Client: An exposed isoleucine sits on one helix of my target, a helix-turn-helix protein from Saccharothrix. What should a nanobody put around it?

Target: MPRTTTRTNGVAIRTIRVLSGLSVRDVVARLDDLGVSAHPDHIRNLETGARKGSREELVAALATVLDVPFETIASIR

Starting nanobody, numbered sequentially: EVQLVESGGGLVQAGGSLRLSCAASGFTLTNSLIYWYRQAPGKEREWVAAIDVFGDTDYADSVKGRFTISRDNSKNTVYLQMNSLKPEDTAVYYCNVLRFLGPRRRRFYWGQGTQVTVSS

In silico complex, binder last:
């Protein structure tokens, strides 16, 4: 199966981050601790919907950083 | 004690409309991220619509322009207005609430589901 883009719910990502007290830079740093590299603009673009998804590895790590189930921030459709 | 109750499902002809309700009791929906999910027989549950604490909304591509999520804080209730219904929208629809109790404290609540059947 080719590497696929996992569609994300940007509204959910942003809300969970903000209410968790995390800056975008905090999220990037925690992703880096998990071995996943992402530019802060990538995260911002997911939140606004300018980017509609990302590779599954990054989305799974993001769910871990945000401490929510994968399906809370990701849509398969 | 804490309860989410969906209602408003039923049988409707293609092209018709339904309005689903999700009434919360035992807590207020303030500071909650609220979803509607749906699950058709033999398929995985999928996200349909979300509304955040600021009132910003997002939708799955398959329902965008046809479905509208909203909340009425005075009634502690979230709604899903479903217009232009298609047979493919047939599913059990679930209300899911992610309640923020603090930066590191969240609780998830699920309703029992309400059946929506769209006949051609």
């Amino acid at each position: 199966m080719p590497r696929t883009t996992t569609r994300t719910n940007g509204v959910a990502i942003r809300t969970i981050r903000v209410l968790s007290g995390l800056s975008v830079r905090d999220v990037v740093a925690r992703l880096d601790d998990l071995g996943v590299s992402a530019h802060p603009d990538h995260i911002r673009n997911l939140e606004t919907g300018a980017r509609k998804g990302s590779r599954e590895e990054l989305v799974a790590a993001l769910a871990t950083v945000l401490d929510v189930p994968f399906e809370t921030i990701a849509s398969i459709r | 004690e804490v309860q989410l109750v969906e209602s408003g499902g039923g049988l409707v002809q293609a092209g018709g409309s339904l309005r689903l309700s999700c009434a919360a009791s035992g807590f207020t929906l303030t500071n909650s991220l609220i979803y509607w999910y749906r699950q058709a027989p033999g398929k995985e549950r999928e996200w349909v619509a979300a509304i955040d604490v600021f009132g910003d909304t997002d939708y799955a591509d398959s329902v965008k322009g046809r479905f509208t999520i909203s909340r009425d804080n005075s009634k502690n209730t979230v709604y899903l207005q479903m217009n232009s219904l298609k047979p493919e929208d047939t599913a059990v629809y679930y209300c899911n609430v992610l309640r923020f109790l603090g930066p590191r404290r969240r609780r998830f609540y699920w309703g029992q589901g309400t059946q929506v059947t769209v006949s051609s």

Consultant: That is the target's Ile16, covered by the binder's Leu33, Leu98 and Phe100. All structures and binding outcomes here are computed predictions, not measurements.

Client: In the binder's CDR1, Tyr35 packs against target Thr72 and hydrogen-bonds to its backbone. Would Y35W be worth keeping?

Consultant: Not especially; predicted binding barely changes. Tryptophan keeps the packing without the hydrogen bond, suggesting that bond is dispensable.

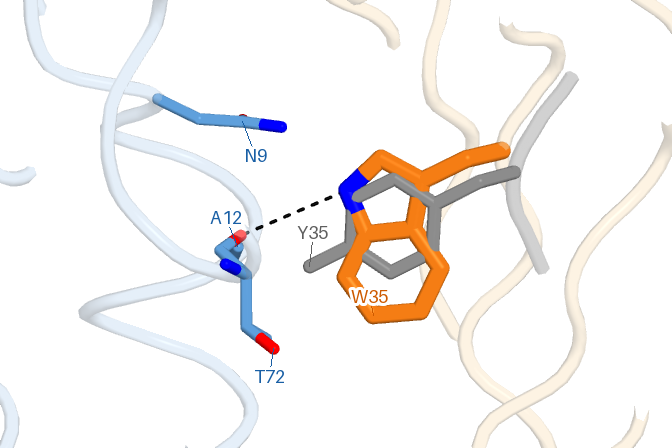
Y35W near target Asn9, Ala12 and Thr72, with the old side chain gray, the new one orange and target residues blue. Dashes in these pictures mark polar contacts in a single prediction; only those that persist from model to model count as bonds in the text.

Client: Arg106 in CDR3 hydrogen-bonds to target Ser20 and the Leu66 backbone. Does R106A leave affinity intact?

Consultant: No, predicted affinity drops, and no reliable binding pose emerges. Alanine cannot make those side-chain bonds, which may help anchor the loop.

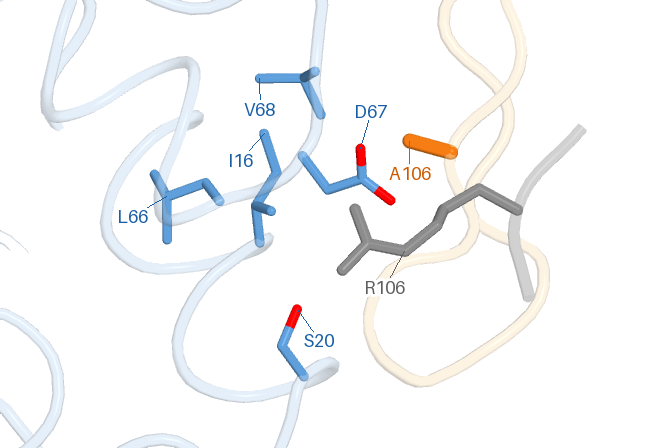
R106A with target Ile16, Ser20, Leu66, Asp67 and Val68.

Client: Phe54 in CDR2 only grazes target Arg14. Does F54W destabilize the association?

Consultant: No, the modelled association becomes more stable. Tryptophan lies against Arg14, Thr15, Val18 and Leu19, its larger ring probably covering more of the helix. This mutant becomes the incumbent, the best design so far and the base for further substitutions.

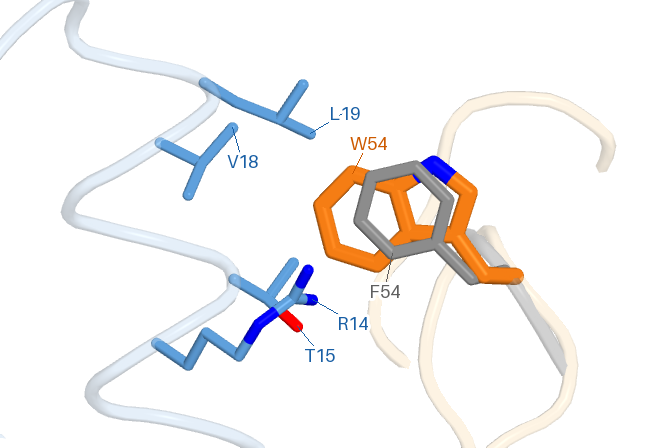
F54W with target Arg14, Thr15, Val18 and Leu19.

Client: Phe100 in CDR3 rests on target Ile16 and Leu19. Is F100Y worth synthesizing for tighter binding?

Consultant: No, it is predicted to bind far worse, with no dependable pose. The added hydroxyl may be hard to accommodate against these hydrophobic side chains.

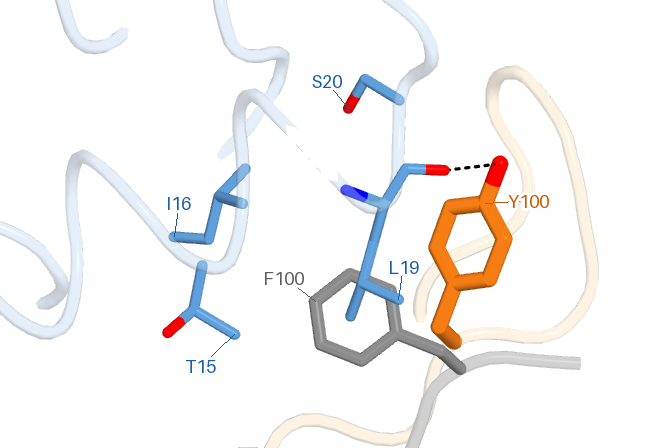
F100Y with target Thr15, Ile16, Leu19 and Ser20.

Client: Asp52 in CDR2 contacts target Val11 and Thr15, hydrogen-bonding to the latter. Is D52N better, worse or the same?

Consultant: Better, by prediction, so it joins the incumbent. Asparagine makes the same contacts, which leaves the gain unexplained; perhaps a neutral amide is easier to bury beside Val11.

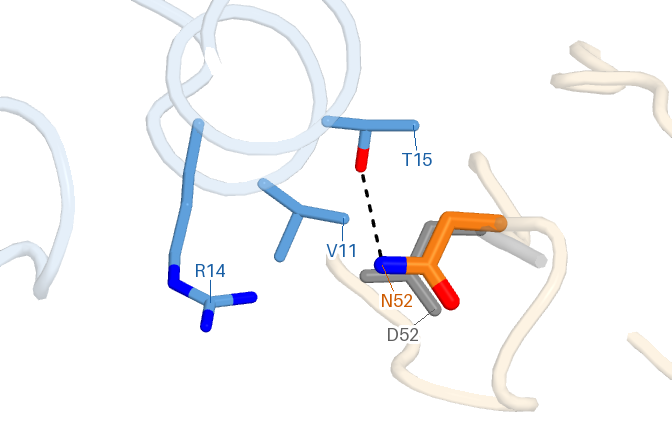
D52N with target Val11, Arg14 and Thr15.

Client: Phe100 now touches target Thr15, Ile16 and Leu19. Would F100D be worth adopting?

Consultant: No, predicted binding declines sharply. Aspartate reaches only Leu19, and the binder's Val53 loses its contact there. A short, charged side chain is probably poor cover for this greasy patch.

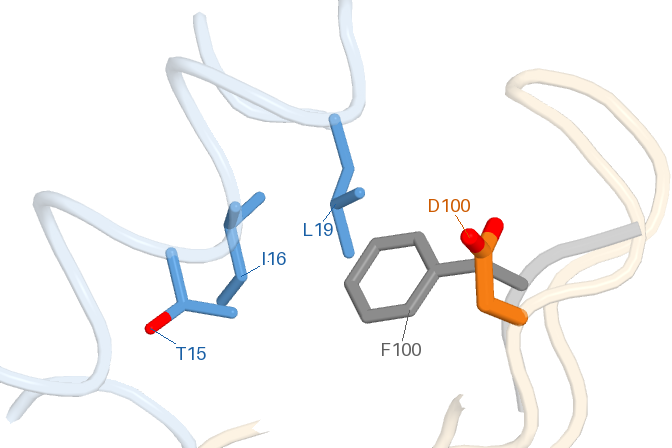
F100D with target Thr15, Ile16 and Leu19.

Client: With Asn52 in place, does F100Y at that same patch leave affinity intact?

Consultant: No, computed affinity drops. Tyrosine retains Leu19 but loses Thr15 and Ile16, and a new salt bridge from the binder's Arg106 to target Asp67 doesn't compensate. Polarity again seems unwelcome.

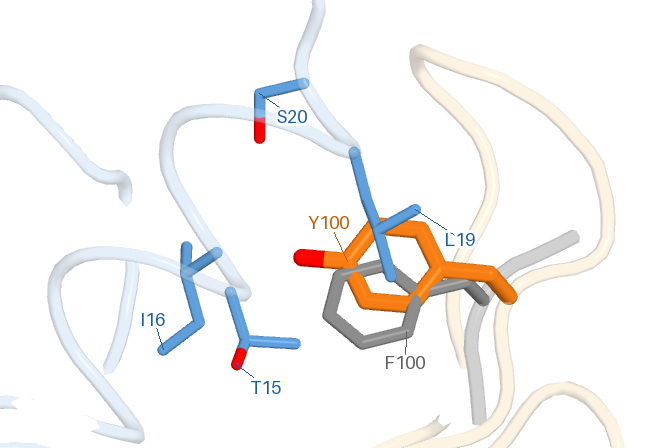
F100Y in the Asn52 background, with target Thr15, Ile16, Leu19 and Ser20.

Client: Arg104 in CDR3 sits near a like charge, target Arg30. Does R104P make the association less stable?

Consultant: No, predicted stability is about the same. Proline makes no lasting target contact, so the repulsion may have cost little. Arg104 stays.

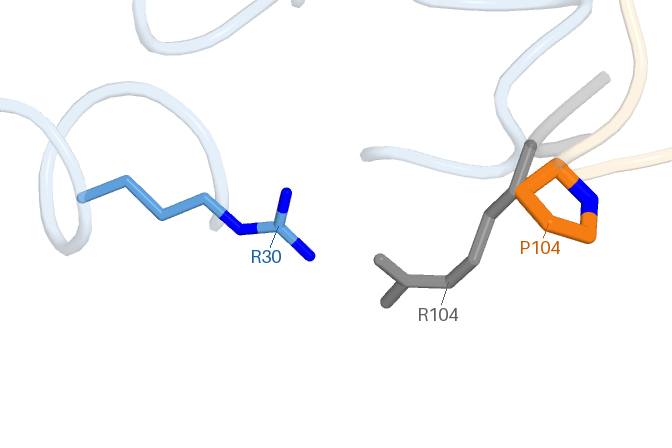
R104P with target Arg30.

Client: Phe108 in CDR3 leans on target Val68 and Pro69. Is F108L worth making?

Consultant: Yes, likely; it is predicted to bind better and becomes the incumbent. Leucine only brushes Pro69, Glu71 and Thr72, so the contacts don't explain the improvement.

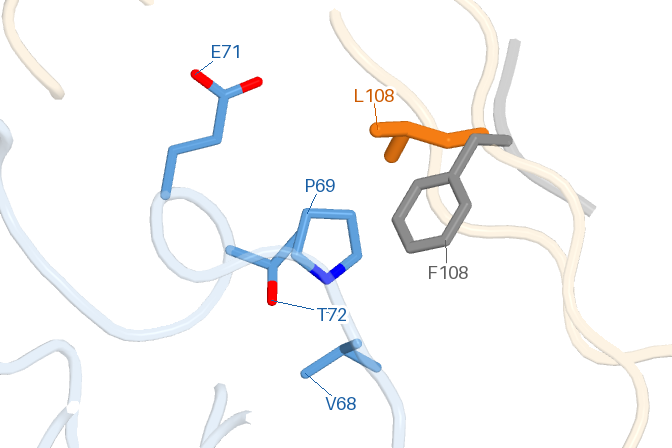
F108L with target Val68, Pro69, Glu71 and Thr72.

Client: Given those light contacts of Leu108, how does L108Q compare with the incumbent?

Consultant: Worse, in the prediction. Glutamine still skims Pro69 and Thr72, but a polar amide may suit the proline ring less than a hydrocarbon does.

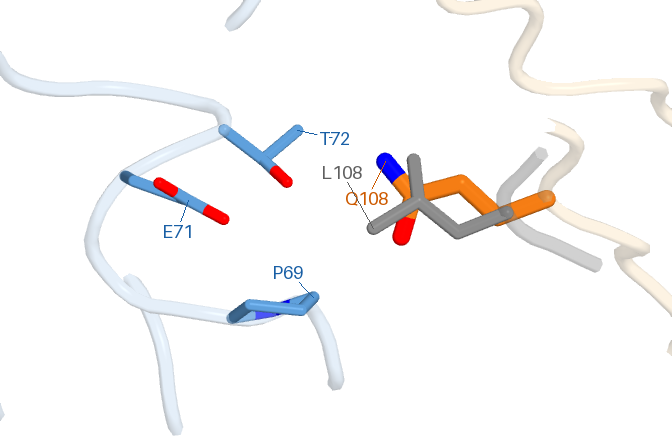
L108Q with target Pro69, Glu71 and Thr72.

Client: The binder's Val53 contacts target Leu19, Phe100 covers Ile16 and Leu19, and Leu108 grazes the Pro69 region. Would V53P+F100L+L108R be worth keeping?

Consultant: No, predicted binding declines. Pro53 hardly reaches Thr15 and Leu19, Leu100 keeps both hydrophobic partners, and Arg108 meets Pro69 and hydrogen-bonds to Thr72. Looser packing or the added charge could be responsible, but no single substitution can be blamed.

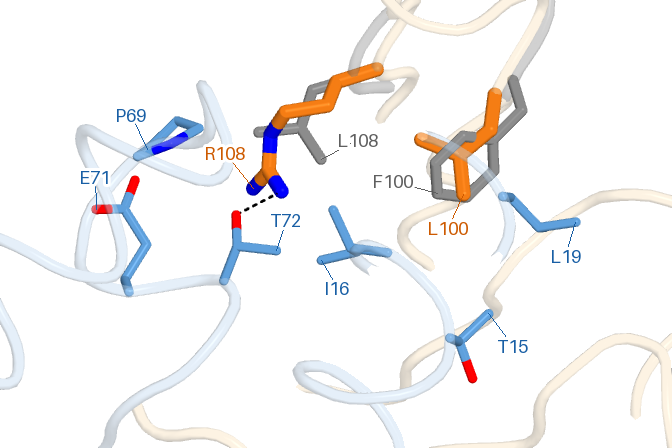
F100L and L108R from the triple mutant, with target Thr15, Ile16, Leu19, Pro69, Glu71 and Thr72.

Client: The incumbent's Trp54 lies on target Thr15 and Val18. Does W54Y preserve affinity?

Consultant: No, predicted affinity falls steeply. Tyrosine manages only a glancing contact with Leu19. Like the original phenylalanine, its single ring apparently cannot cover what tryptophan does.

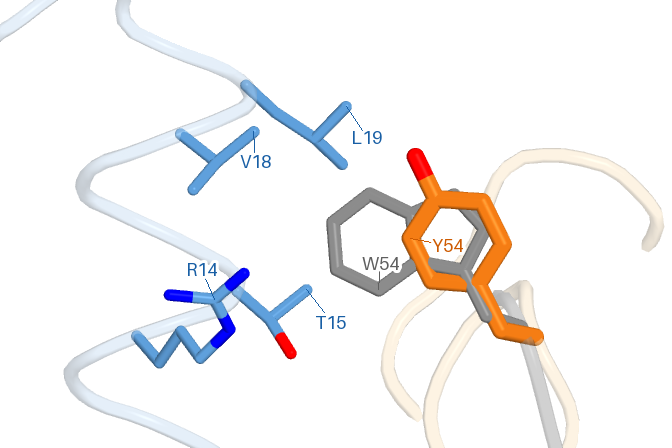
W54Y with target Arg14, Thr15, Val18 and Leu19.

Client: The binder's Tyr35 contacts target Ala12 and Thr72, Ala50 in CDR2 has no steady partner, and Arg106 hydrogen-bonds to Ser20 and the Leu66 and Asp67 backbones. Does Y35L+A50I+R106K destabilize the association?

Consultant: No, the computed association is more stable, and all three enter the incumbent. Leu35 only grazes Asn9 and Thr72, while Ile50 packs against Asn9, Val11 and Ala12. Lys106 keeps the Leu66 bond, touches Val68 and forms a salt bridge with Asp67. New packing and charge pairing may both help, but the credit belongs to the set.

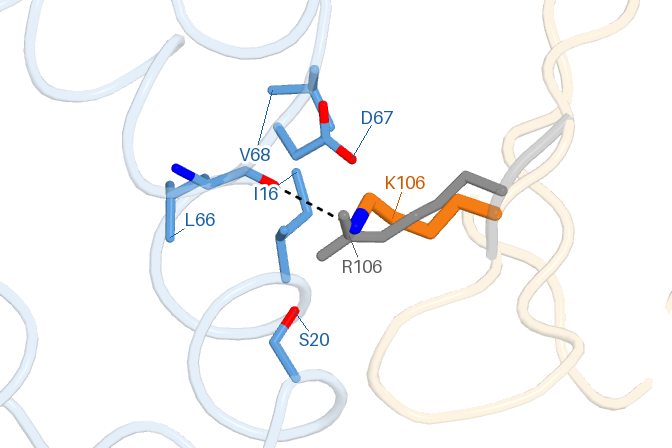
R106K from the triple mutant, with target Ile16, Ser20, Leu66, Asp67 and Val68.

Client: Trp54 now spans target Thr15, Val18 and Leu19. Is W54N worth synthesizing?

Consultant: No, it is expected to bind worse. Asparagine holds no steady contact, presumably being too small and polar for this surface.

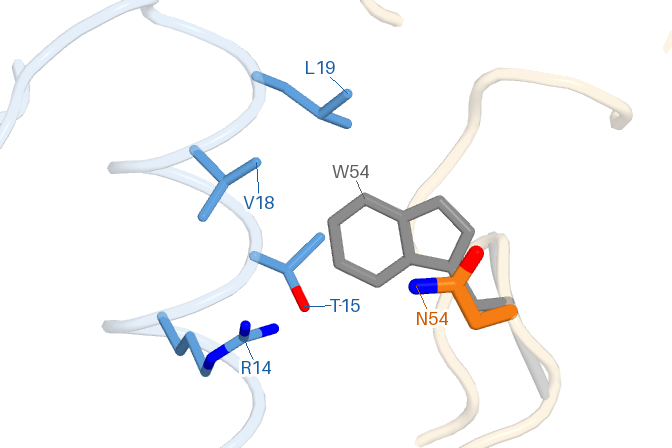
W54N with target Arg14, Thr15, Val18 and Leu19.

Client: Leu108 now sits against target Pro69. Is L108I better, worse or the same?

Consultant: About the same, as modelled. Isoleucine also packs on Pro69, so either branching seems acceptable. Leucine stays.

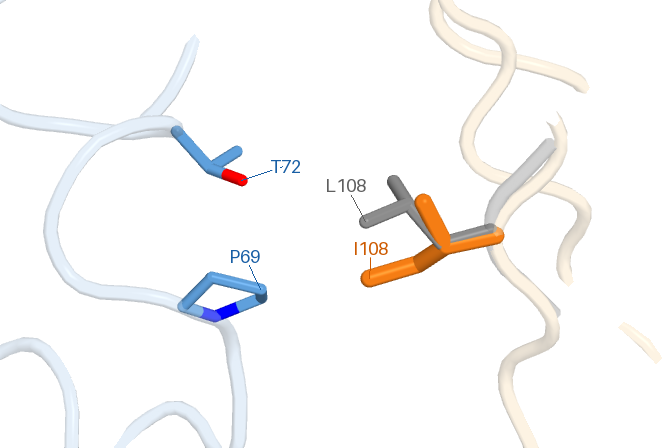
L108I with target Pro69 and Thr72.

Client: Asp58 in CDR2 just brushes target Val11. Would D58N be worth adopting?

Consultant: Not especially; predicted binding hardly moves. Asparagine makes the same faint contact, suggesting the charge matters little here. Asp58 stays.

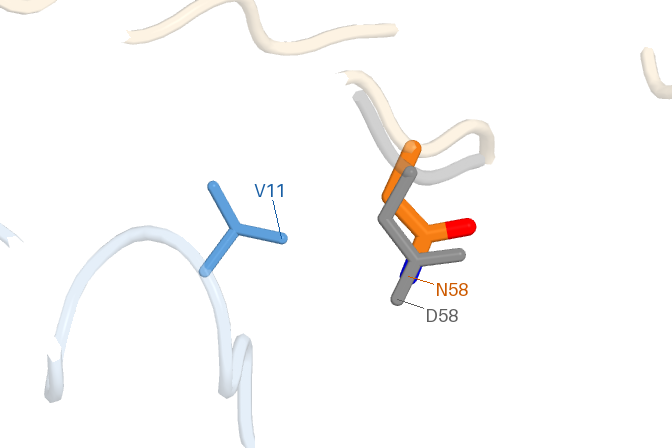
D58N with target Val11.

Client: Which design comes out best overall?

Consultant: The one carrying Y35L+A50I+D52N+F54W+R106K+F108L. It is predicted to bind far better than the start, with a confidently modelled interface.

Final sequence: EVQLVESGGGLVQAGGSLRLSCAASGFTLTNSLILWYRQAPGKEREWVAIINVWGDTDYADSVKGRFTISRDNSKNTVYLQMNSLKPEDTAVYYCNVLRFLGPRRKRLYWGQGTQVTVSS

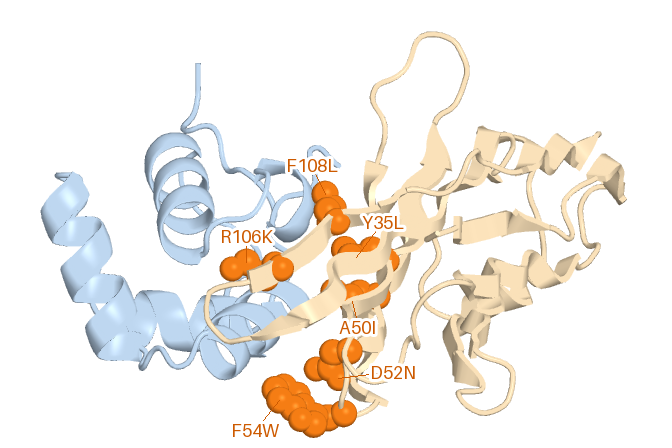
The final complex, with the target pale blue, the binder pale orange and the side chains that differ from the start as orange spheres.

Client: So what does this target want from a binder?

Consultant: The predictions favor hydrophobic cover along the target helix from Val11 to Leu19: the binder's Trp54 over Thr15, Val18 and Leu19, and Phe100 over Ile16 and Leu19. Neutral Asn52 is preferred to aspartate beside Thr15, and a medium aliphatic residue at 108 suits Pro69. A long, positive side chain at 106 reaches the target's Leu66 and Asp67, though lysine there, like Ile50 and Leu35, is supported only in combination. Untested framework contacts complete the modelled interface, including the binder's Tyr37 and Arg45 with target Glu71, and Asp61 with target Arg7.

The predictions argue against tyrosine or aspartate at binder position 100, smaller replacements for Trp54, alanine at 106 and glutamine at 108.